Engineer: The most distinctive residue of this site is a glycine, the last in the target's chain, at the end of a loop of three glycines. The target is a bacterial MoaD/ThiS family protein, and the binder is an antibody Fv with a heavy chain (HC) and a light chain (LC).
Target: MKVKLLIYSNLKDYVDGYQENEGLVKELFEHKTIKQFLEETIRHERALDAISMVIVNDRVVPFTQLNRPLQDGDIVKVYPPMGGG
Starting design: VH: DVQLQESGPSLVKPSQTLSLTCSVTGDSVSDKTWSWIRKFPGNRLEYMGYVDFDGDIYYNPSLKSRISITRDTSKNQYYLDLNSVTTEDTATYYCANMNRGYWGQGTLVTVSA VL: DIVLTQSPATLSVTPGNSVSLSCRASQSVDFFLHWYQQKSHESPRLLIKAVTELASGIPSRFSGSGSGTDFTLSINSVETEDFGMYFCQQEGEDTSTFGGGTKLEIK

Modelled complex:
């Protein structure tokens, strides 16, 4: 399945292959939760801890629901404090 | 448990620099984003700025000419300096990690001749 | 700056009744709208993050709704511990700002 990651502000500096205008499109060969996807894709623990908001397909995902599985075509947006800068 | 505590003088004279310290326990200052907020008499809140995990700084443009936020990761503290204060800077000052909802108890600073 | 206008400034309510507090933004803030409670002699407490997400430990009688520029904090069956100040905050790309607050007091 394919998932798109859009990452804002200095958090994007911690994602390999991130394209400024296109984000990152990642092909997943197994099912992953939102949490697993973020932990594997953002290579810095402090950058992970700085995430303030996760939005999937224009809906806010509470941090208590990050174990929800990703679906094909999902667009994941990740923001630090102060809305992305 | 994460705890934040503000410290500094409670009285500052006009034109001087207001200097406050936030001491953090239970978490590392180098790991999170840390903010300063103040509450004026009359219950108006103002966001002042932050230092993030990379050490990058943000200042409220209305304060940008007067404000400085710094950190000392070896002491696990971060700081607020506000230059050239007037009586209009009288407020309760809070340090906070707003992303996780941790706030200090606040410290009242009065600016008076 | 994005101005947040809260209304009413003061809301008097008998415990057990339900209330709604309004926050209007001068321009769209997407999902970057949060609600805080501040009781006398306490620090602000995060109630609701991102319009609708209840913060940890917040009772389910609190709820948030709205979109764009118009947002509402609702308290179903107000309890005596709920009296105090309520602030909205926006956290967009510009400077974060707070609303002027609504004082919830006993009728």
């Amino acid at each position: 399945m394919k998932v798109k990651l859009l990452i804002y502000s200095n958090l994007k500096d911690y994602v390999d292959g991130y394209q400024e205008n296109e984000g990152l499109v990642k092909e997943l060969f197994e099912h992953k939760t939102i949490k697993q996807f973020l932990e594997e894709t953002i290579r810095h623990e402090r950058a992970l801890d700085a995430i303030s908001m996760v939005i999937v397909n224009d809906r806010v995902v509470p941090f208590t629901q990050l174990n929800r599985p990703l679906q094909d075509g999902d667009i994941v947006k990740v923001y630090p404090p102060m809305g992305g800068g | 448990d994460v705890q934040l505590q503000e410290s500094g003088p409670s009285l500052v004279k006009p034109s001087q620099t207001l200097s406050l310290t936030c001491s953090v326990t239970g978490d590392s200052v180098s790991d999170k984003t840390w903010s300063w907020i103040r509450k004026f008499p009359g219950n108006r809140l103002e966001y002042m700025g932050y230092v993030d995990f990379d050490g990058d700084i943000y200042y409220n443009p209305s304060l940008k000419s007067r404000i400085s936020i710094t950190r000392d990761t070896s002491k696990n503290q971060y700081y607020l300096d506000l230059n050239s204060v007037t009586t209009e800077d009288t407020a309760t000052y809070y340090c906070a990690n707003m992303n996780r909802g941790y706030w200090g108890q606040g410290t009242l600073v009065t600016v008076s001749a | 700056d994005i101005v947040l206008t809260q209304s009413p400034a003061t809301l008097s309510v008998t415990p057990g009744n339900s209330v709604s507090l309004s926050c209007r933004a001068s321009q769209s803030v997407d999902f970057f709208l949060h609600w805080y409670q501040q009781k006398s002699h306490e620090s602000p407490r995060l109630l609701i993050k991102a319009v609708t997400e209840l913060a940890s430990g917040i009772p389910s009688r609190f709820s948030g709704s709205g979109s764009g520029t118009d947002f509402t904090l609702s308290i179903n069956s107000v309890e005596t511990e709920d009296f105090g100040m309520y602030f909205c905050q926006q956290e967009g790309e510009d400077t974060s700002t707070f609303g002027g607050g609504t004082k919830l007091e006993i009728k």
Numbering runs sequentially along each chain. What does the binder face?

Analyst: That glycine is Gly85. The tail from Pro81 to Gly85 runs between HC and LC. On one side, HC Phe53 sits among the target's helix residues Asn10, Leu11, Tyr14, Arg46, Ala47 and Ala50. On the other, LC covers Met53, Ile55 and Val60. Every structure here is modelled, and whether a substitution helps, harms or leaves binding alone is likewise a computed judgement, not a measurement.

Engineer: The first variant changes HC aspartate 54 to glutamate in CDR-H2 and LC glutamate 91 to serine in CDR-L3. What is at stake?

Analyst: HC Asp54 hydrogen-bonds to the target's Asn10 and Tyr14. LC Glu91 bonds to the backbone of Met82, packs against that residue and pairs backbone to backbone with Gly83. The variant is predicted to bind more weakly, so the starting design remains the best design so far. The model doesn't place the new side chains reliably, so the contacts give no reason.

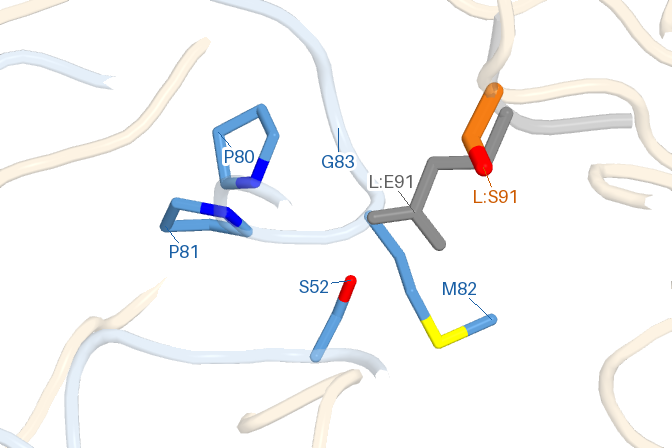
LC glutamate 91 to serine, with the old side chain in gray, the new one in orange and the target's Ser52, Pro80, Pro81, Met82 and Gly83 in blue. In every panel, a dashed line is a polar contact in that particular model; the description keeps to bonds found in a majority of the models.

Engineer: Next, two neighbours in CDR-H3: HC methionine 98 to threonine and HC asparagine 99 to aspartate.

Analyst: Met98 has no steady contact with the target. Asn99 hydrogen-bonds to Ser52 and to the backbone of Ile51, and packs on Ser52 and Pro81. This variant is a better predicted binder and becomes the best design so far. Oddly, Asp99 keeps the packing but loses both hydrogen bonds, and Thr98 still touches nothing steadily. The contacts don't account for the gain.

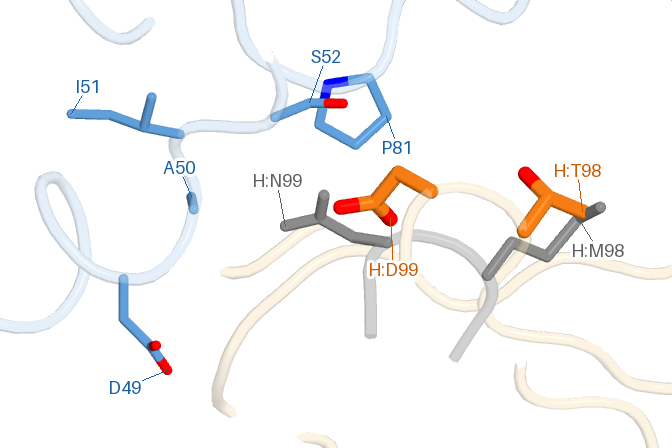
HC methionine 98 to threonine and asparagine 99 to aspartate, near the target's Asp49, Ala50, Ile51, Ser52 and Pro81.

Engineer: HC aspartate 54 to glutamate and LC glutamate 91 to serine return on this new background, joined in CDR-L2 by LC threonine 52 to serine and LC glutamate 53 to glutamine. Does the company matter?

Analyst: Asp54 still bonds to Asn10 and Tyr14, Glu91 packs on Met82, Glu53 packs on Pro62, and Thr52 makes no steady contact. This time the variant comes out ahead in the prediction and is carried forward. Glu54 keeps both hydrogen bonds and now packs on Asn10 as well as Tyr14, probably because its side chain is longer, though it also sits near the like-charged Asp13. Ser91 bonds to the Met82 backbone and packs on Gly85. Which of the four substitutions matters most can't be told.

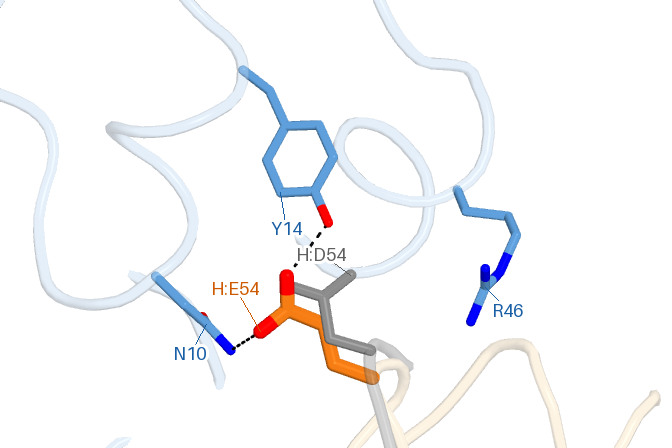
HC aspartate 54 to glutamate, beside the target's Asn10, Tyr14 and Arg46.

Engineer: Now HC serine 30 to leucine in CDR-H1, with LC glutamine 89 to arginine in CDR-L3.

Analyst: Ser30 uses its backbone to hydrogen-bond to Arg46, while the side chain of Gln89 bonds to the backbone of Gly85. The pair is predicted to be neutral, and the best design so far stays. Leu30 loses its steady contact, but Arg89 keeps the bond to Gly85. Both glutamine and arginine have polar groups that can make it.

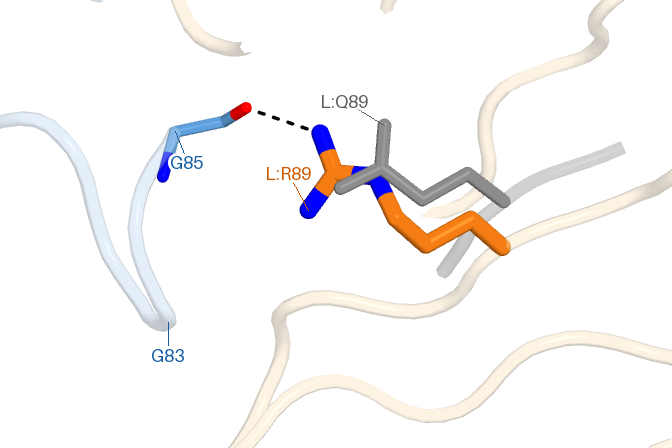
LC glutamine 89 to arginine, near the target's Gly83 and Gly85.

Engineer: What about HC serine 30 to threonine together with HC aspartate 99 to asparagine, which puts the starting residue back at 99?

Analyst: Ser30 still offers that backbone bond to Arg46. Asp99 now hydrogen-bonds to Ser52 and packs on Ser52 and Pro81. The variant is predicted to be strongly deleterious and is dropped. Its new contacts can't be read with confidence. Asparagine lacks aspartate's negative charge, which may matter, but this pair doesn't separate the two positions.

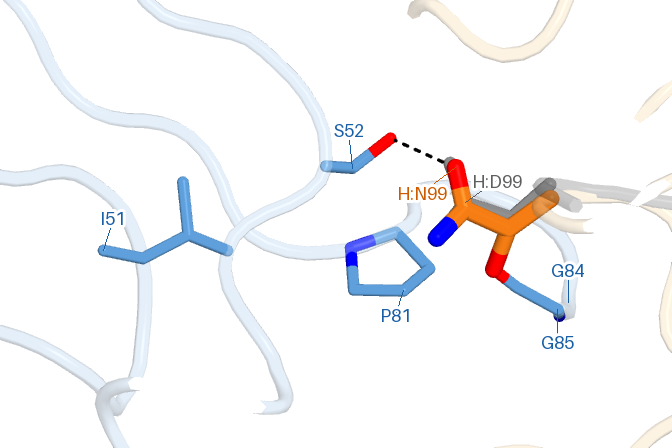
HC aspartate 99 to asparagine, near the target's Ile51, Ser52, Pro81, Gly84 and Gly85.

Engineer: Position 99 again, HC aspartate 99 to serine, plus LC serine 91 to proline.

Analyst: Asp99 holds Ser52 and Pro81 as before. LC Ser91 hydrogen-bonds to the Met82 backbone and packs on Gly85. The prediction puts this variant far behind, so nothing changes in the best design so far. No reliable placement emerges. One likely factor is that proline's side chain can't hydrogen-bond to Met82 as serine's does.

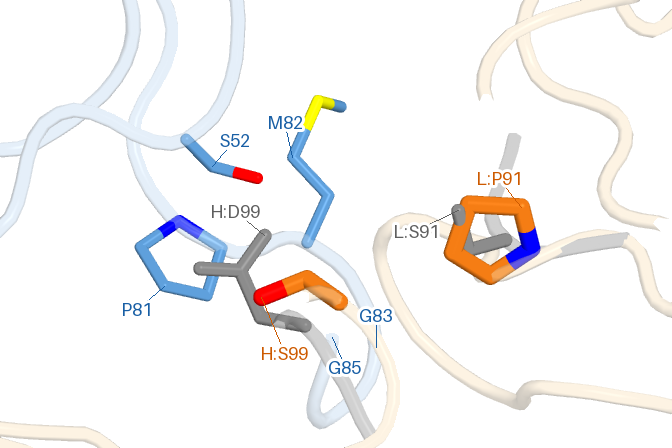
HC aspartate 99 to serine and LC serine 91 to proline, around the target's Ser52, Pro81, Met82, Gly83 and Gly85.

Engineer: HC threonine 33 to asparagine in CDR-H1, and LC glutamine 89 to glutamate?

Analyst: Thr33 packs on Pro81 and Gly84, and Gln89 bonds to the backbone of Gly85. Together the substitutions make a poorer predicted binder, and they are not kept. Asn33 touches only Pro81, and Glu89 has no steady contact. HC Thr98, which had come to bond to the backbones of Gly84 and Gly85, lets go of both. The weaker hold on the tail probably explains the result.

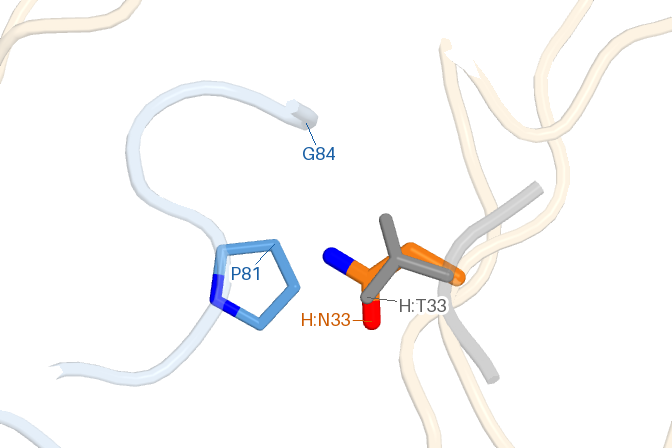
HC threonine 33 to asparagine, near the target's Pro81 and Gly84.

Engineer: Two CDR-H2 substitutions follow: HC tyrosine 50 to threonine and HC aspartate 52 to histidine.

Analyst: Tyr50 lies against Gly83 and Gly84, and Asp52 hydrogen-bonds to Asn10. The variant is predicted to bind much more weakly, and the best design so far stands. The new contacts are too uncertain to interpret. Threonine is smaller and has no aromatic ring, so it likely covers the glycines less well.

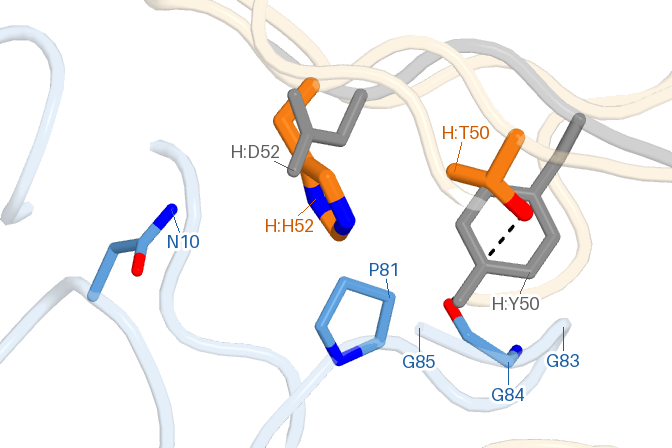
HC tyrosine 50 to threonine and aspartate 52 to histidine, near the target's Asn10, Pro81, Gly83, Gly84 and Gly85.

Engineer: A broader variant has HC threonine 33 to asparagine, HC glutamate 54 to serine, LC alanine 50 to valine and LC serine 96 to aspartate.

Analyst: Thr33 packs on Pro81 and Gly84. Glu54 bonds to and packs on Asn10 and Tyr14. LC Ala50 packs on Met53 and Val60, and LC Ser96 just grazes Gly83. The outcome is a much poorer predicted binder, which is set aside. Asn33 and Asp96 do gain bonds to the backbones of Gly83 and Gly84, respectively. But Ser54 reaches only Asn10, presumably because it is shorter, and Val50 loses Val60. The gains on the tail don't compensate.

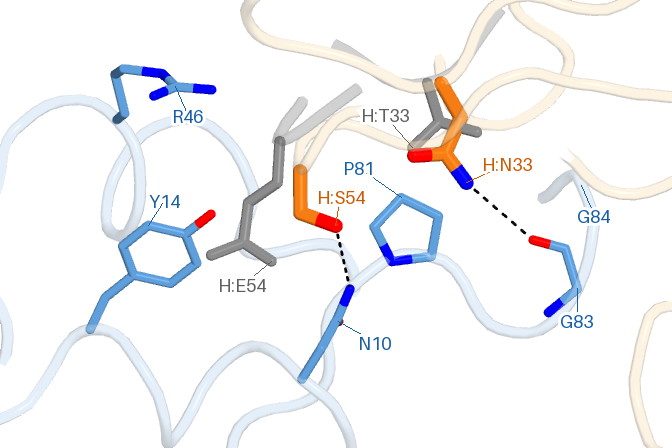
HC threonine 33 to asparagine and glutamate 54 to serine, near the target's Asn10, Tyr14, Arg46, Pro81, Gly83 and Gly84.

Engineer: HC serine 30 to threonine comes back, now with LC phenylalanine 31 to tyrosine in CDR-L1.

Analyst: Ser30 makes its backbone bond to Arg46, and LC Phe31 packs on Ile55 and Val60. This variant is predicted to be beneficial and becomes the best design so far. Thr30 keeps the backbone bond. Tyr31 also packs on Met53 and hydrogen-bonds to the backbone of Asp58, which fits an aromatic ring that has gained a hydroxyl. Since threonine 30 is tolerated here, suspicion for the earlier loss shifts towards asparagine 99.

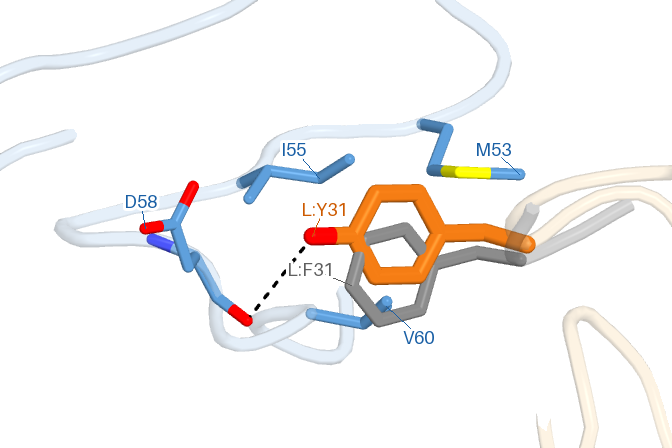
LC phenylalanine 31 to tyrosine, among the target's Met53, Ile55, Asp58 and Val60.

Engineer: Both chains have a residue 31. Suppose HC aspartate 31 goes to glutamate and LC tyrosine 31 to arginine.

Analyst: HC Asp31 forms a salt bridge with Arg46, though it also lies near the like-charged Asp49. LC Tyr31 has the contacts just described. The double substitution comes out far behind in the prediction and is rejected. Neither new side chain is placed reliably. Arginine has no aromatic ring to set against Met53, Ile55 and Val60, a likely part of the loss.

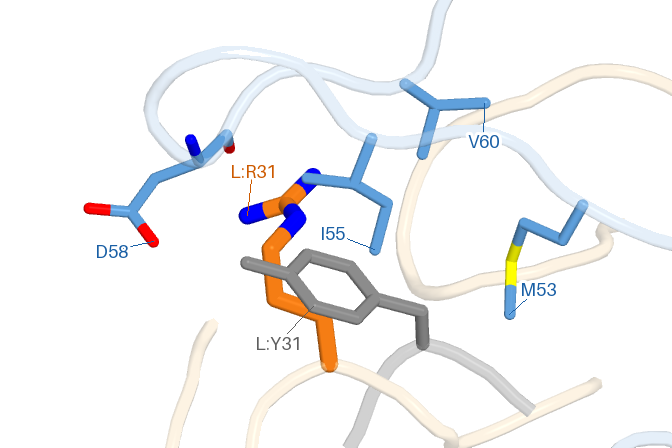
LC tyrosine 31 to arginine, among the target's Met53, Ile55, Asp58 and Val60.

Engineer: HC tyrosine 58 to asparagine and LC glutamate 93 to tyrosine, then?

Analyst: Tyr58, in CDR-H2, has no steady contact, and Glu93, in CDR-L3, only brushes Gly83. The prediction shows no real difference, so the best design so far is unchanged. Neither new residue settles on the target, which suggests that both positions lie at the margin.

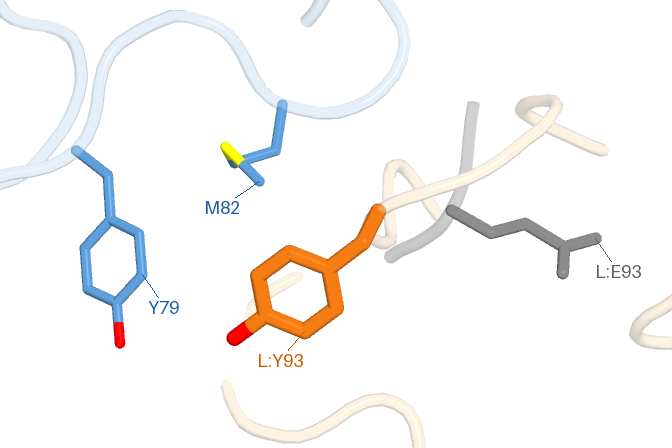
LC glutamate 93 to tyrosine, near the target's Tyr79 and Met82.

Engineer: HC threonine 30 to tyrosine is paired with HC tyrosine 50 to asparagine.

Analyst: Thr30 offers its backbone to Arg46, and Tyr50 covers Gly83 and Gly84. The variant is predicted to bind more weakly and goes no further. Tyr30 in fact gains, adding side-chain packing and a hydrogen bond to Arg46. Asn50, however, merely grazes Gly84, and Thr98 loses its bonds to the tail. The missing aromatic ring at 50 is the likelier problem.

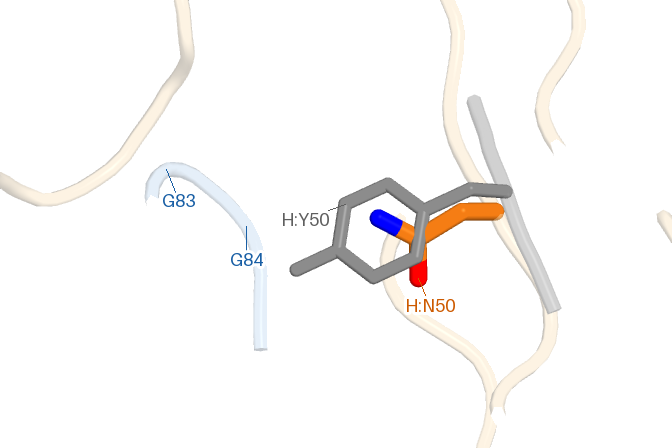
HC tyrosine 50 to asparagine, near the target's Gly83 and Gly84.

Engineer: On the light chain, glutamine 53 to asparagine and serine 96 to aspartate.

Analyst: Gln53 packs on Val60 and Pro62, and Ser96 now hydrogen-bonds to the backbone of Gly83. Together they are predicted to be highly deleterious, and the best design so far stays. Asn53 keeps both contacts, but Asp96 loses its bond. HC contacts with Arg46 and Gly84 also go. The added negative charge at 96 may be unwelcome, though the pair doesn't prove it.

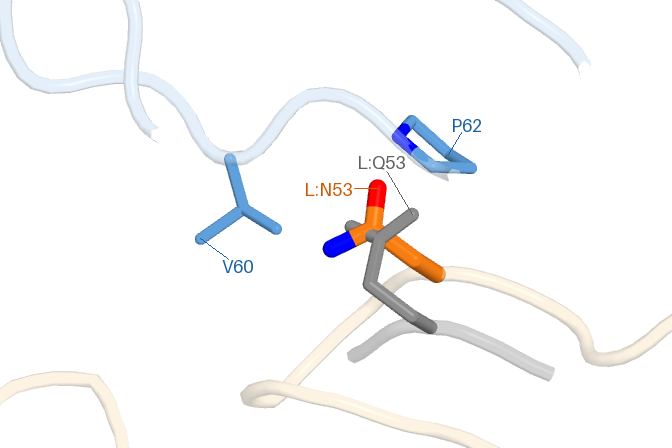
LC glutamine 53 to asparagine, near the target's Val60 and Pro62.

Engineer: HC glutamate 54 to threonine, with LC serine 96 to arginine?

Analyst: Glu54 bonds to and packs on Asn10 and Tyr14, and Ser96 holds the Gly83 backbone. This is a far poorer predicted binder, and it is discarded. The model gives no dependable contacts for either new residue. Threonine is shorter than glutamate and probably can't replace its reach.

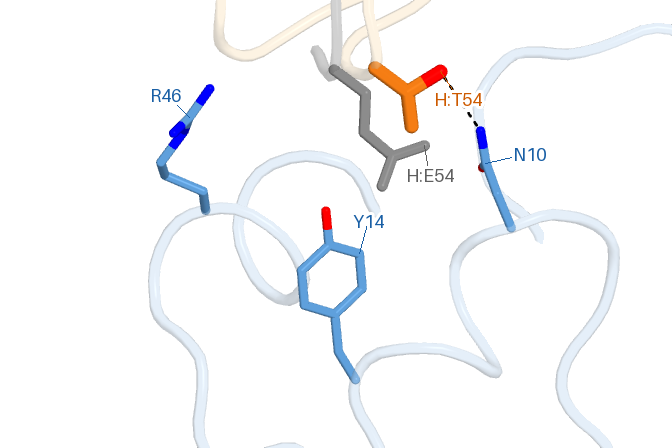
HC glutamate 54 to threonine, near the target's Asn10, Tyr14 and Arg46.

Engineer: HC serine 35 to asparagine in CDR-H1, and LC serine 91 to arginine.

Analyst: Ser35 barely meets Gly84. Ser91 bonds to the Met82 backbone and packs on Gly83 and Gly85. Predicted binding drops sharply, and the variant is not adopted. Asn35 has no steady contact, while Arg91 bonds to the Pro81 backbone instead and loses the glycine packing. Arginine's bulk probably disturbs a close fit around the tail.

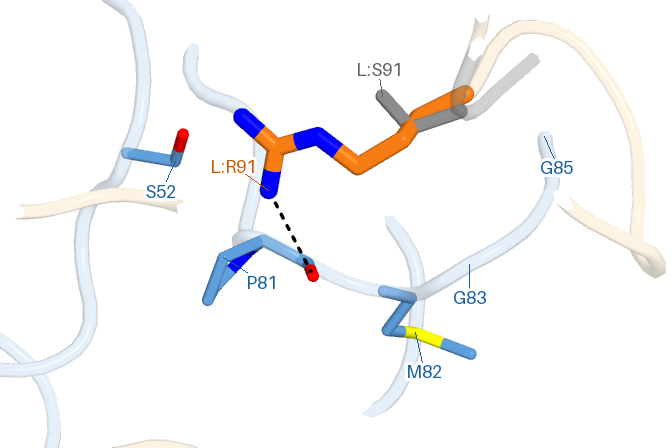
LC serine 91 to arginine, near the target's Ser52, Pro81, Met82, Gly83 and Gly85.

Engineer: Two small changes: HC threonine 33 to serine, which removes a methyl, and HC tyrosine 50 to phenylalanine, which removes a hydroxyl.

Analyst: Thr33 packs on Pro81 and Gly84, and Tyr50 on Gly83 and Gly84. Small as they look, they are predicted to be severely deleterious together, and the best design so far remains. Ser33 keeps only Pro81, and Phe50 only Gly84. Thr98 also loses its bond to the Gly85 backbone. An aromatic ring at 50 is evidently not enough when both groups are missing.

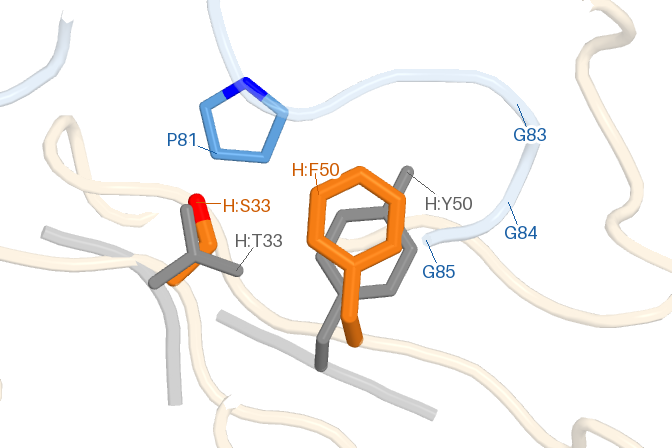
HC threonine 33 to serine and tyrosine 50 to phenylalanine, near the target's Pro81, Gly83, Gly84 and Gly85.

Engineer: Four at once: HC phenylalanine 53 to tryptophan, HC aspartate 99 to tyrosine, LC alanine 50 to leucine and LC glutamine 53 to serine.

Analyst: HC Phe53 fills the helix site, Asp99 holds Ser52 and Pro81, LC Ala50 packs on Met53 and Val60, and LC Gln53 on Val60 and Pro62. The variant falls far behind in the prediction and is not carried forward. No contacts can be trusted. Three of the four new side chains are larger, so crowding is a plausible cause.

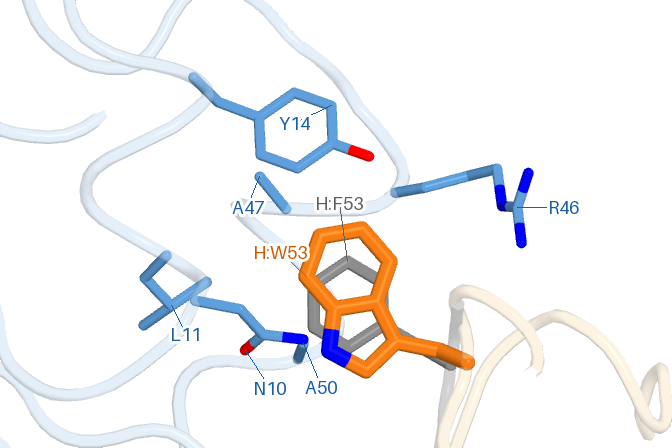
HC phenylalanine 53 to tryptophan, among the target's Asn10, Leu11, Tyr14, Arg46, Ala47 and Ala50.

Engineer: Which design is the overall best, and what does this target want from a binder?

Analyst: The overall best is the variant that brought in HC threonine 30 and LC tyrosine 31, on top of the earlier gains. It is predicted to bind far more tightly than the starting design.
Final design: VH: DVQLQESGPSLVKPSQTLSLTCSVTGDSVTDKTWSWIRKFPGNRLEYMGYVDFEGDIYYNPSLKSRISITRDTSKNQYYLDLNSVTTEDTATYYCANTDRGYWGQGTLVTVSA VL: DIVLTQSPATLSVTPGNSVSLSCRASQSVDYFLHWYQQKSHESPRLLIKAVSQLASGIPSRFSGSGSGTDFTLSINSVETEDFGMYFCQQSGEDTSTFGGGTKLEIK

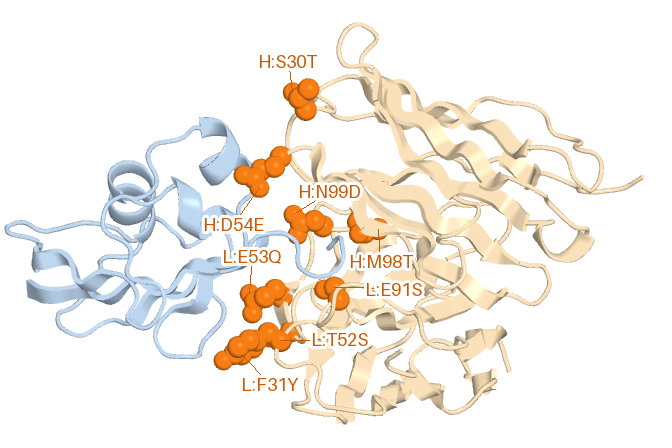
The whole final complex, with the target in pale blue, the binder in pale orange and the side chains that differ from the start as orange spheres.

Analyst: Every variant carries at least two substitutions, so these lessons are leanings. At the helices, the predictions favor keeping HC Phe53 in its site and a long acidic residue, glutamate, at HC 54; serine and threonine there appear only in losing variants. For Ser52 and Pro81, they favor aspartate at HC 99 over asparagine, serine or tyrosine. Around the glycine tail, they favor tyrosine at HC 50, threonine at HC 33 and small serines at LC 91 and LC 96; avoid proline or arginine at 91, and a charged residue at 96. LC 89 seems to accept glutamine or arginine, but glutamate is doubtful. Against Met53, Ile55 and Val60, an aromatic residue suits LC 31, tyrosine above all, with a small alanine at LC 50. HC 30 is more forgiving, and HC 58 and LC 93 appear to matter little.